An antibody at this site has to cover exposed hydrocarbon on helical surfaces while also satisfying the amides and charges scattered among it. The target is the uncharacterized 11.5 kDa protein from the IAP2-VLF1 intergenic region of Autographa californica nuclear polyhedrosis virus. Every structure and binding outcome here is a prediction, with no experimental measurement behind it.

Target sequence: MNTSVDVVTKLIHLQNNVLDIMREVDQYLNSDTPDYTIESLNAPGKQFDFLDEMLTKKLIESNAIVFDEKSKNLKIIHNNINMCLNWCINLITIKHYVQ

Starting antibody Fv: VH: EVQLVESGGGLVQPGGSLRLSCAASGFTFSDFDMNWVRQAPGKGLEWVGEIESKKDGGTTHYAESVKGRFTISRDDSKNSLYLQMNSLKTEDTAVYYCARLHLISEGVSDEDKEYDPWGQGTTVTVSS VL: DIVMTQTPLSLSVTPGQPASISCKSSQSLDYLGVKQLLNWVLQKPGQSPQRLIYEVSNRASGVPDRFSGSGSGTDFTLKISRVEAEDVGVYYCMQSLFSVTFGQGTKLEIK

In silico complex, binder last:
């Protein structure tokens, strides 16, 4: 049986993905020396592009979740996920363009 | 001084109806989601349903076992919670409690979190 | 719905000895920016239920410090460091984040 409309399951998967991305964002933000090796995701501009794309994709996925008025706790959790994604996007953007 | 007092229990035949009331005092009733929980003789606690505070939408949610037969309502001006039970079955025989259970941490004081009142219960017996 | 599974369902303890009750949820209760709304409730013989623990590990008002809660995600535990005669009753874990669901209950008896 497909439970793809199960909002709780969607939020669990989204949150786990977001937590994984947040670890990558934390590593990017705390890097004192850009990694200049020719690894595909280790070049300075490519790390930003990768993270920005992943975060934006997750924000789009998050905004596509449909809630009804009966899911107040689910709405709170959903909003917290969105706030986290937006904060991460803002922080990597500041590092990339200002620093 | 926080109190929840249930009333309206009694003996009813299968197929009958009964309306339970819960009078609340000692807290700002309108700020809280309210719940009904029941306990059949010799059994564990079973959630019956909830009604959210009006500011959070005032919506109701029910356990599958009672959906379509029971209706929860509230009157914030009277600090009262209600349970309308229709099409009663023998398996609905239980002590019914009203309770404040649904405390998400944001916007809830530490004092409110430390005390989550339950009423004393009212007994519903569904028997031929 | 989230299923809450308690073990053991019955527990017989000599006064002064420790007791431990496990509760497992079918879904994680750990979400961003939200406390885990896992509670422990005690129903003493002939009484209404009373809350012992809220948010996994916080004791409700008036609950002795011999009661402690722990855990995270899907696995939670209530411990009583030294069981006393007044601790007899049925202990329920309860999640209140997604509607409300109770565990089956654990009956604690004194040996």
């Amino acid at each position: 049986m497909n439970t793809s409309v199960d909002v709780v399951t969607k939020l669990i998967h989204l949150q786990n993905n977001v937590l994984d991305i947040m670890r990558e964002v934390d590593q990017y933000l705390n890097s004192d020396t850009p990694d200049y090796t020719i690894e595909s995701l280790n070049a300075p501009g490519k790390q930003f592009d990768f993270l920005d794309e992943m975060l934006t994709k997750k924000l789009i996925e998050s905004n596509a979740i449909v809630f009804d008025e009966k899911s107040k706790n689910l709405k709170i959790i959903h909003n917290n996920i969105n706030m986290c994604l937006n904060w991460c996007i803002n922080l990597i953007t500041i590092k990339h363009y200002v620093q | 001084e926080v109190q929840l007092v249930e009333s309206g229990g009694g003996l009813v035949q299968p197929g009958g109806s009964l309306r339970l009331s819960c009078a609340a005092s000692g807290f700002t009733f309108s700020d809280f989601d309210m719940n009904w929980v029941r306990q059949a003789p010799g059994k564990g606690l079973e959630w019956v349903g909830e009604i959210e505070s009006k500011k959070d939408g005032g919506t109701t949610h029910y356990a599958e076992s009672v959906k379509g037969r029971f209706t929860i309502s509230r009157d914030d001006s009277k600090n009262s919670l209600y349970l309308q039970m229709n099409s009663l079955k023998t398996e609905d025989t239980a002590v019914y409690y009203c309770a404040r259970l649904h405390l998400i941490s944001e916007g809830v004081s530490d004092e409110d979190k430390e005390y989550d009142p339950w009423g004393q219960g009212t007994t519903v017996t569904v028997s031929s | 719905d989230i299923v809450m599974t308690q073990t053991p369902l019955s527990l017989s303890v000599t006064p002064g000895q420790p007791a431990s009750i496990s509760c497992k949820s079918s879904q994680s209760l750990d979400y961003l920016g939200v406390k885990q709304l896992l509670n422990w409730v005690l129903q003493k013989p002939g009484q209404s239920p009373q809350r012992l623990i809220y948010e996994v590990s916080n004791r409700a008002s008036g609950v002795p410090d011999r009661f402690s809660g722990s855990g995270s995600g899907t696995d939670f535990t209530l411990k009583i460091s030294r069981v006393e005669a007044e601790d007899v009753g049925v202990y329920y874990c309860m999640q209140s984040l997604f509607s409300v669901t109770f565990g089956q209950g654990t009956k604690l008896e004194i040996k």

Antibody residues are marked HC (heavy chain) or LC (light chain) and numbered sequentially along each chain; unmarked residues belong to the target. At the start, HC D33 and HC D56 form salt bridges with K72, while LC Y31, LC L32 and LC F98 cover a patch that includes V8, I12, Q15 and I77. Each candidate is built from and compared with the parent, the best design so far.

## Candidate 1: HC 52, LC 32, 34 and 97

Together, HC E52->W, LC L32->R, LC V34->I and LC L97->H give a large predicted loss. In the parent, HC E52 lies against K72, LC L32 against Q15 and I81, and LC L97 against N73. The candidate cannot be placed reliably on the target, so contacts cannot identify the cause.

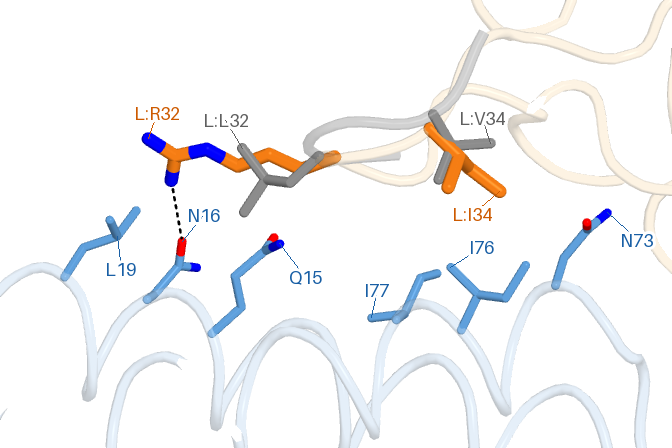
LC L32->R and LC V34->I near Q15, L19 and I77, with the old binder overlaid on the new pose (old side chains gray, new orange, target residues blue). Here and below, any dashes link polar atoms that lie close in one sampled model; the text follows the consensus of the predictions, so the two can differ.

## Candidate 2: HC 104, LC 31, 56 and 98

With HC I104->L, LC Y31->F, LC V56->A and LC F98->L, predicted binding is far weaker. Except for LC V56, the replaced residues all sit at the interface, covering V8, I12, I76 and their neighbors. No dependable model of the new complex emerges, leaving the loss unexplained.

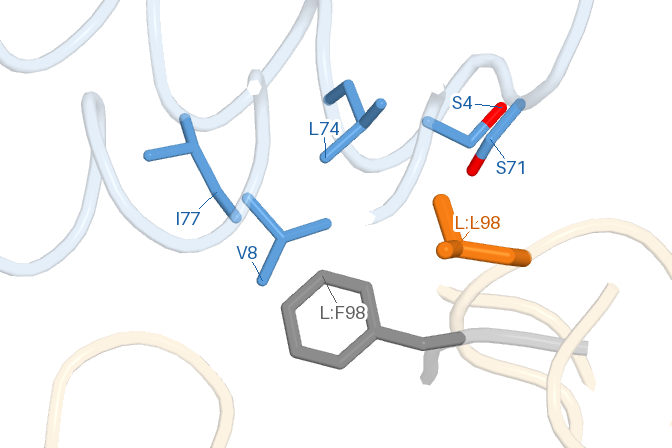
LC F98->L near V8, L74 and I77.

## Candidate 3: HC 104, LC 32, 96 and 98

The combination of HC I104->V, LC L32->F, LC S96->D and LC F98->I is computed to be unfavorable. The LC F32 ring reaches further, to V18, L19, M22 and C84, but LC I98 loses I77 and HC V104 trades N73 for K72. No single substitution can be blamed, and the starting design remains the parent.

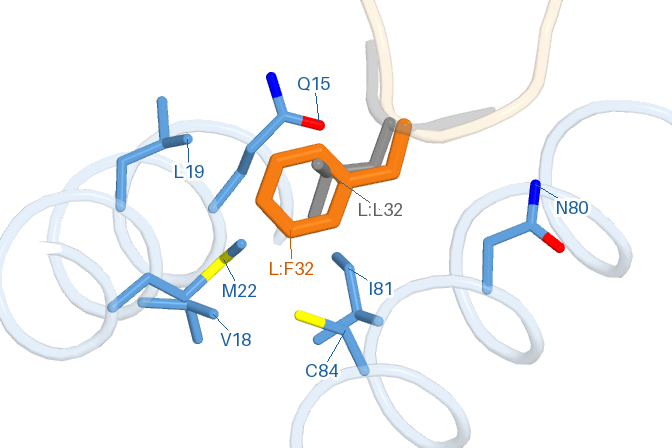
LC L32->F among Q15, V18, L19, M22 and C84.

## Candidate 4: LC 31

LC Y31->F brings a slight predicted gain and is carried forward. This CDR-L1 ring rests on I12, Q15 and I77 with or without its hydroxyl, and elsewhere HC H61 meets E69. Phenylalanine may suit the spot because a hydroxyl between isoleucines is costly to shield from water.

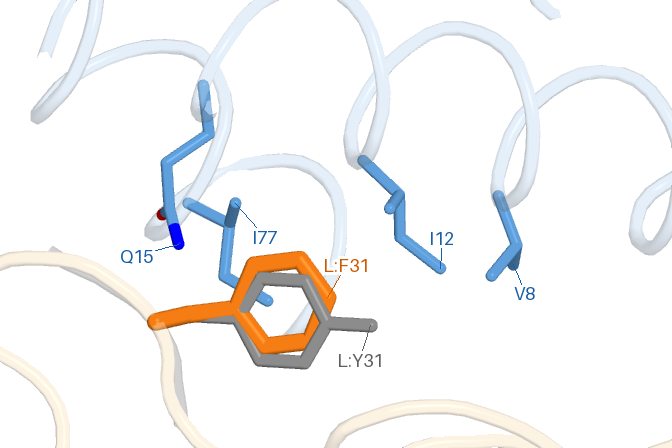
LC Y31->F beside I12, Q15 and I77.

## Candidate 5: HC 104 and 105, LC 35 and 96

HC I104->L, HC S105->T, LC K35->P and LC S96->G are predicted to be neutral as a set, so the parent stays. HC L104 still covers N73 and I76. LC G96 keeps a hydrogen bond to N73, which comes from its backbone and needs no side chain. HC T105 only grazes K72, and LC P35 makes no lasting contact.

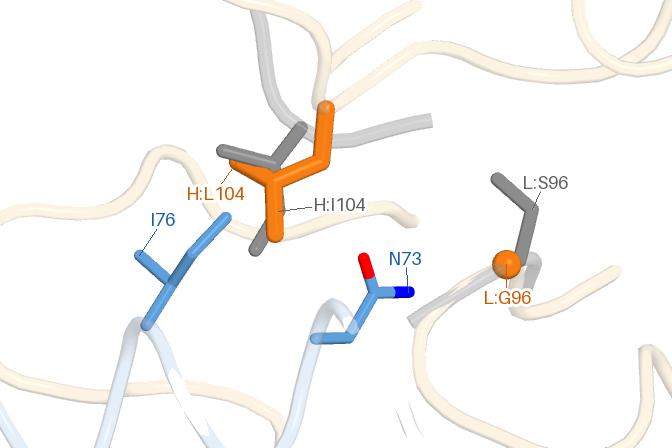
HC I104->L and LC S96->G near N73 and I76.

## Candidate 6: HC 104 and 116

Pairing HC I104->L with HC D116->G leaves predicted binding essentially unchanged. Leucine meets N73 and I76 just as its isomer does, and HC 116 has no consistent target partner in either form. Neither substitution is kept.

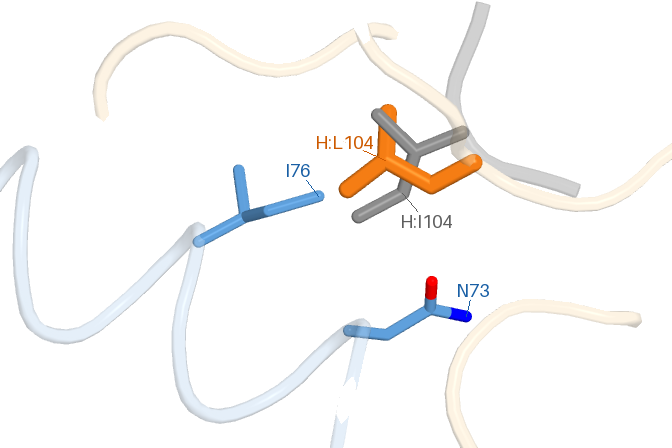
HC I104->L beside N73 and I76.

## Candidate 7: HC 104 and 110, LC 32 and 33

The set HC I104->L, HC D110->E, LC L32->I and LC G33->N is computed to be neutral and is set aside. HC L104 and LC I32 preserve their predecessors' contacts, while HC E110 stays off the interface. The LC N33 backbone adds a hydrogen bond to N80, with no net predicted benefit for the set.

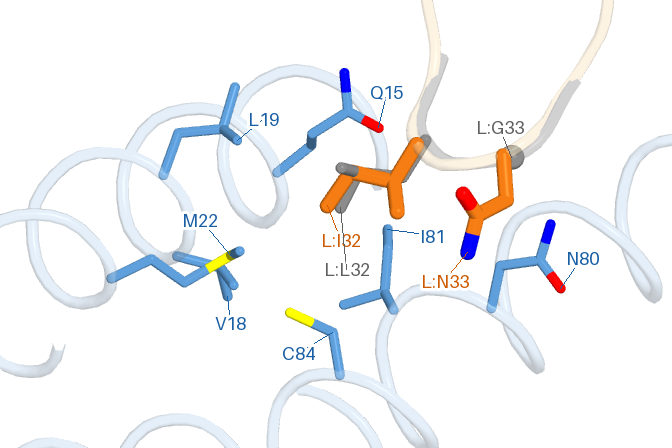
LC L32->I and LC G33->N near Q15, L19 and N80.

## Candidate 8: LC 98

LC F98->W is predicted to diminish binding. The parent's CDR-L3 phenylalanine spans V8, L74 and I77, whereas tryptophan holds V8 and L74 but loses I77. The larger ring probably fits this hydrophobic patch less comfortably, despite having more surface to bury.

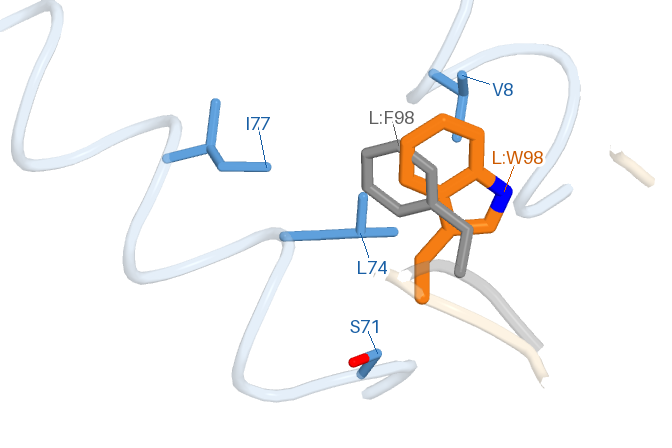
LC F98->W beside V8, L74 and I77.

## Candidate 9: HC 52, 56 and 104, LC 31

After HC E52->S, HC D56->W, HC I104->R and LC F31->M, predicted binding is weaker. K72 loses its salt bridge to HC D56 and the hydrogen bond from HC E52 to its backbone, and now has the positive HC R104 nearby. The antibody shifts, and HC E50 picks up a salbridge-forming role with K72. Since LC M31 retains the ring's partners, the disturbed charges are a plausible cause, though not an isolated one.

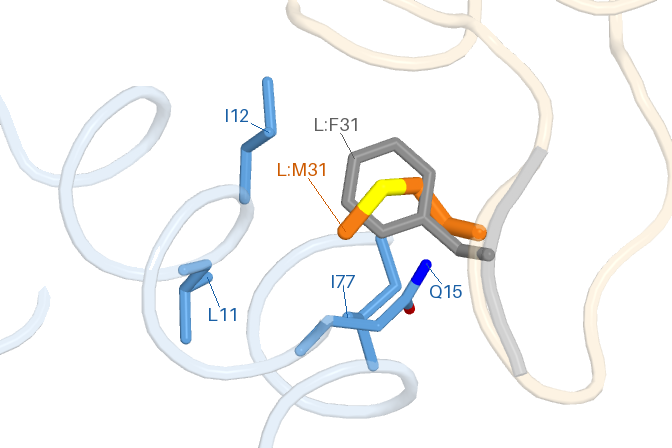
LC F31->M among L11, I12, Q15 and I77.

## Candidate 10: HC 104

On its own, HC I104->L is predicted to be neutral, and the parent stands. Both side chains lie across N73 and I76, suggesting that this CDR-H3 position accepts either branching pattern. Adjustments elsewhere include a hydrogen bond from HC H102 to N73.

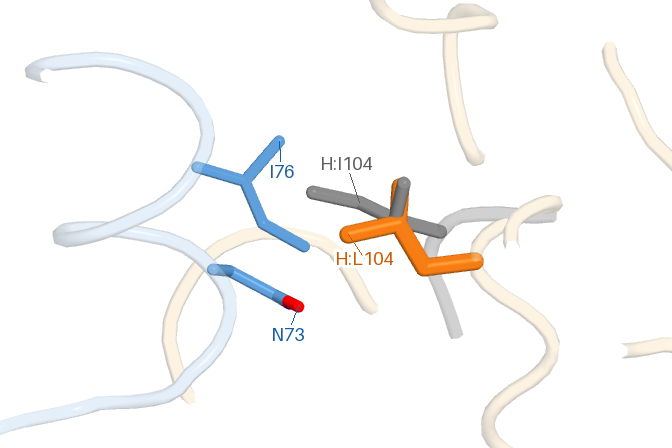
HC I104->L with N73 and I76.

## Candidate 11: HC 106

HC E106->R makes no appreciable difference to predicted binding and is not retained. The glutamate merely brushes I76, while the arginine brings positive charge near K72. Repulsion might be expected, but a flexible side chain at the rim may be well screened by water.

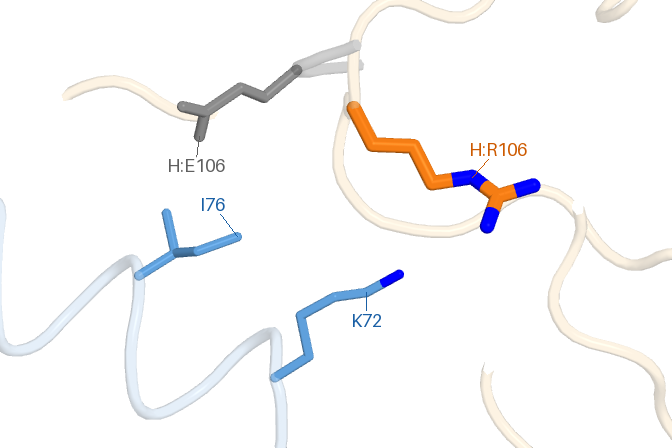
HC E106->R near K72 and I76.

## Candidate 12: HC 104, LC 32

Combining HC I104->L and LC L32->I is predicted to boost binding, and both enter the parent. LC I32 keeps its backbone hydrogen bonds to Q15 and N80, still rests on Q15 and L19, and now reaches C84. Next door, LC F31 picks up L11.

Because the HC substitution is neutral alone, the gain points to LC I32, perhaps through a snugger hydrophobic fit. Candidate 7 carries the same pair without a gain, so its other substitutions apparently offset the benefit.

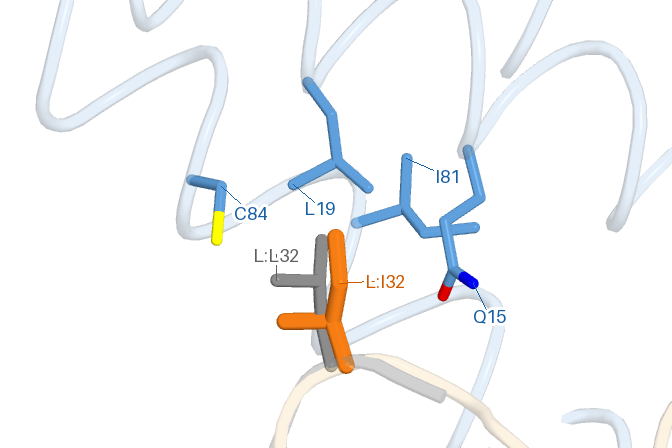
LC L32->I among Q15, L19, I81 and C84.

## Candidate 13: LC 30 and 33

LC D30->S with LC G33->N is predicted to be deleterious. The backbone hydrogen bond from LC 30 to Q15 survives, and the LC N33 backbone adds one to N80. These contacts do not account for the loss.

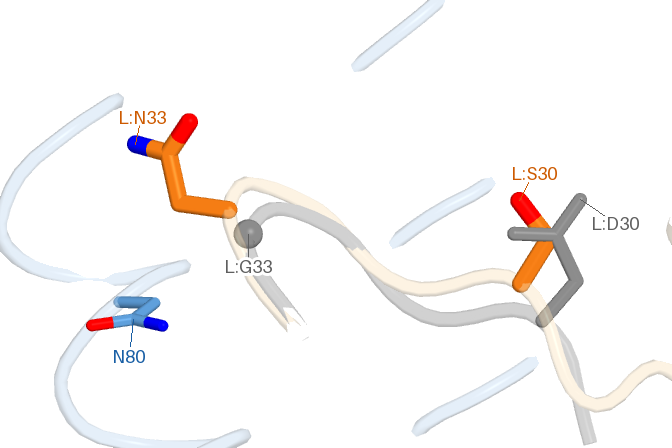
LC D30->S and LC G33->N, shown with N80.

## Candidate 14: LC 33

Taken alone, LC G33->N is computed to be probably unfavorable, so the parent is unchanged. A glancing contact with N80 again becomes a backbone hydrogen bond. In this version of the loop, giving up glycine's conformational freedom may cost more than the bond returns.

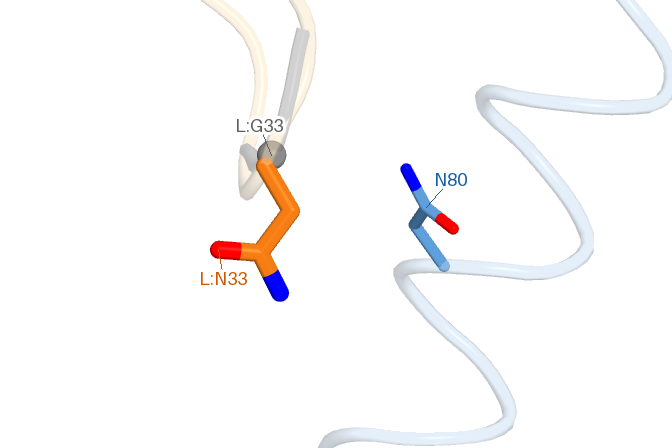
LC G33->N beside N80.

## Candidate 15: HC 103, LC 33, 34 and 98

HC L103->G, LC G33->N, LC V34->T and LC F98->V together yield a predicted gain, and all are carried forward. LC T34 exchanges valine's contact with I77 for a hydrogen bond to N80. The LC N33 backbone also bonds to N80, while that of LC I32 lets go of it. The smaller LC V98 keeps V8 and L74, swapping I77 for S4. HC 103 only skims N73 before and after, but the neighboring HC L104 backbone now bonds to it.

Threonine resembles valine in shape and adds a hydroxyl, which could suit the N80 amide and make LC N33 easier to accommodate. Still, the credit belongs to the whole set.

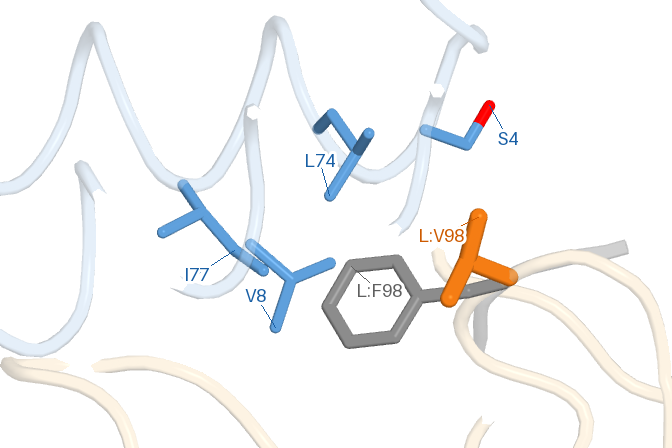
LC F98->V near S4, V8, L74 and I77.

## Candidate 16: HC 112, LC 30

With HC D112->E and LC D30->S, predicted binding holds level, and neither is adopted. HC 112 has no stable contact either way. LC 30 bonds to Q15 through its backbone, which may be why serine is tolerated here.

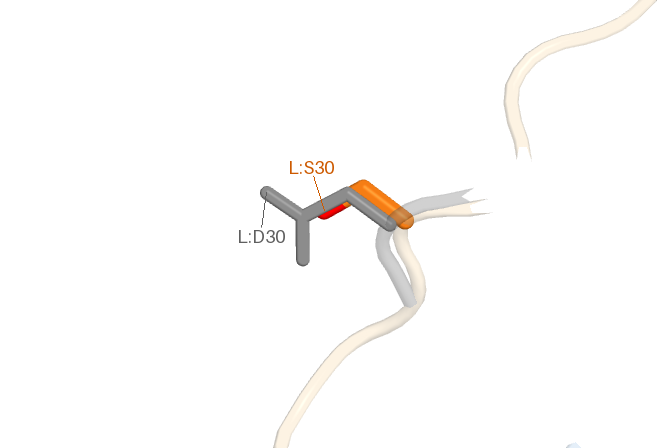
LC D30->S, with no target residue close enough to draw.

## Candidate 17: HC 115

HC Y115->I is predicted to be neutral and is not kept. Neither side chain engages the target consistently from this CDR-H3 position, which fits the lack of effect.

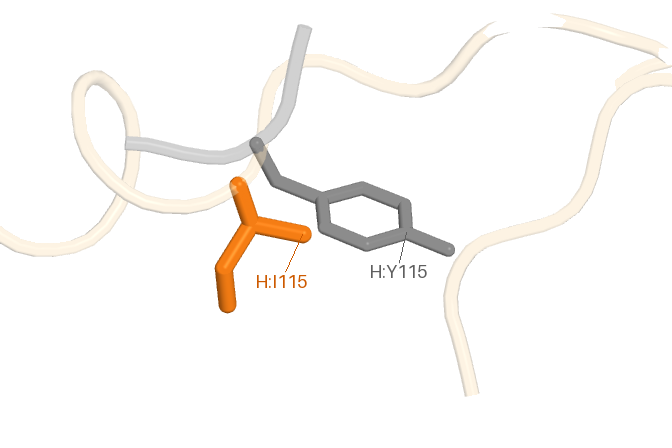
HC Y115->I, with no target residue near enough to show.

## What the predictions favor

The best design overall is candidate 15: VH: EVQLVESGGGLVQPGGSLRLSCAASGFTFSDFDMNWVRQAPGKGLEWVGEIESKKDGGTTHYAESVKGRFTISRDDSKNSLYLQMNSLKTEDTAVYYCARLHGLSEGVSDEDKEYDPWGQGTTVTVSS VL: DIVMTQTPLSLSVTPGQPASISCKSSQSLDFINTKQLLNWVLQKPGQSPQRLIYEVSNRASGVPDRFSGSGSGTDFTLKISRVEAEDVGVYYCMQSLVSVTFGQGTKLEIK

It carries HC L103->G, HC I104->L, LC Y31->F, LC L32->I, LC G33->N, LC V34->T and LC F98->V. Its predicted binding is far stronger than the starting design's, and its interface is modelled with moderate confidence.

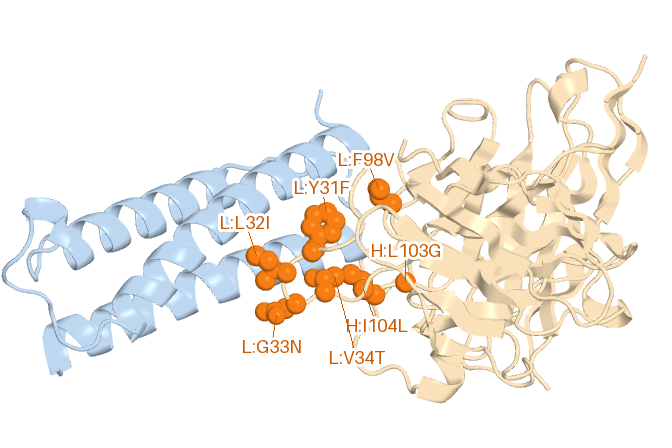
The final complex, with the target pale blue, the antibody pale orange and side chains that differ from the start as orange spheres.

The predictions favor a hydrophobic center of well-fitted side chains. Phenylalanine at LC 31 covers L11, I12, Q15 and I77, with a slight edge over tyrosine, and isoleucine at LC 32 reaches L19 and C84. Leucine or isoleucine serves at HC 104, over N73 and I76. LC 98 suits a nonpolar residue against V8 and L74, with valine supported only alongside its companion substitutions.

Around that center, the favored design supplies polar partners. Acidic HC D33, HC E52 and HC D56 surround K72. Backbone hydrogen bonds tie LC 30 and LC 32 to Q15, and LC 96, LC 97 and HC 104 to N73. LC N33 and LC T34 engage N80, and LC Q27 bonds to T9.

The predictions argue against tryptophan at LC 98, against removing acids around K72 while placing arginine at HC 104, and probably against asparagine at LC 33 by itself. Substitutions away from the interface show no sign of helping, and an added hydrogen bond or a bigger ring does not guarantee stronger predicted binding.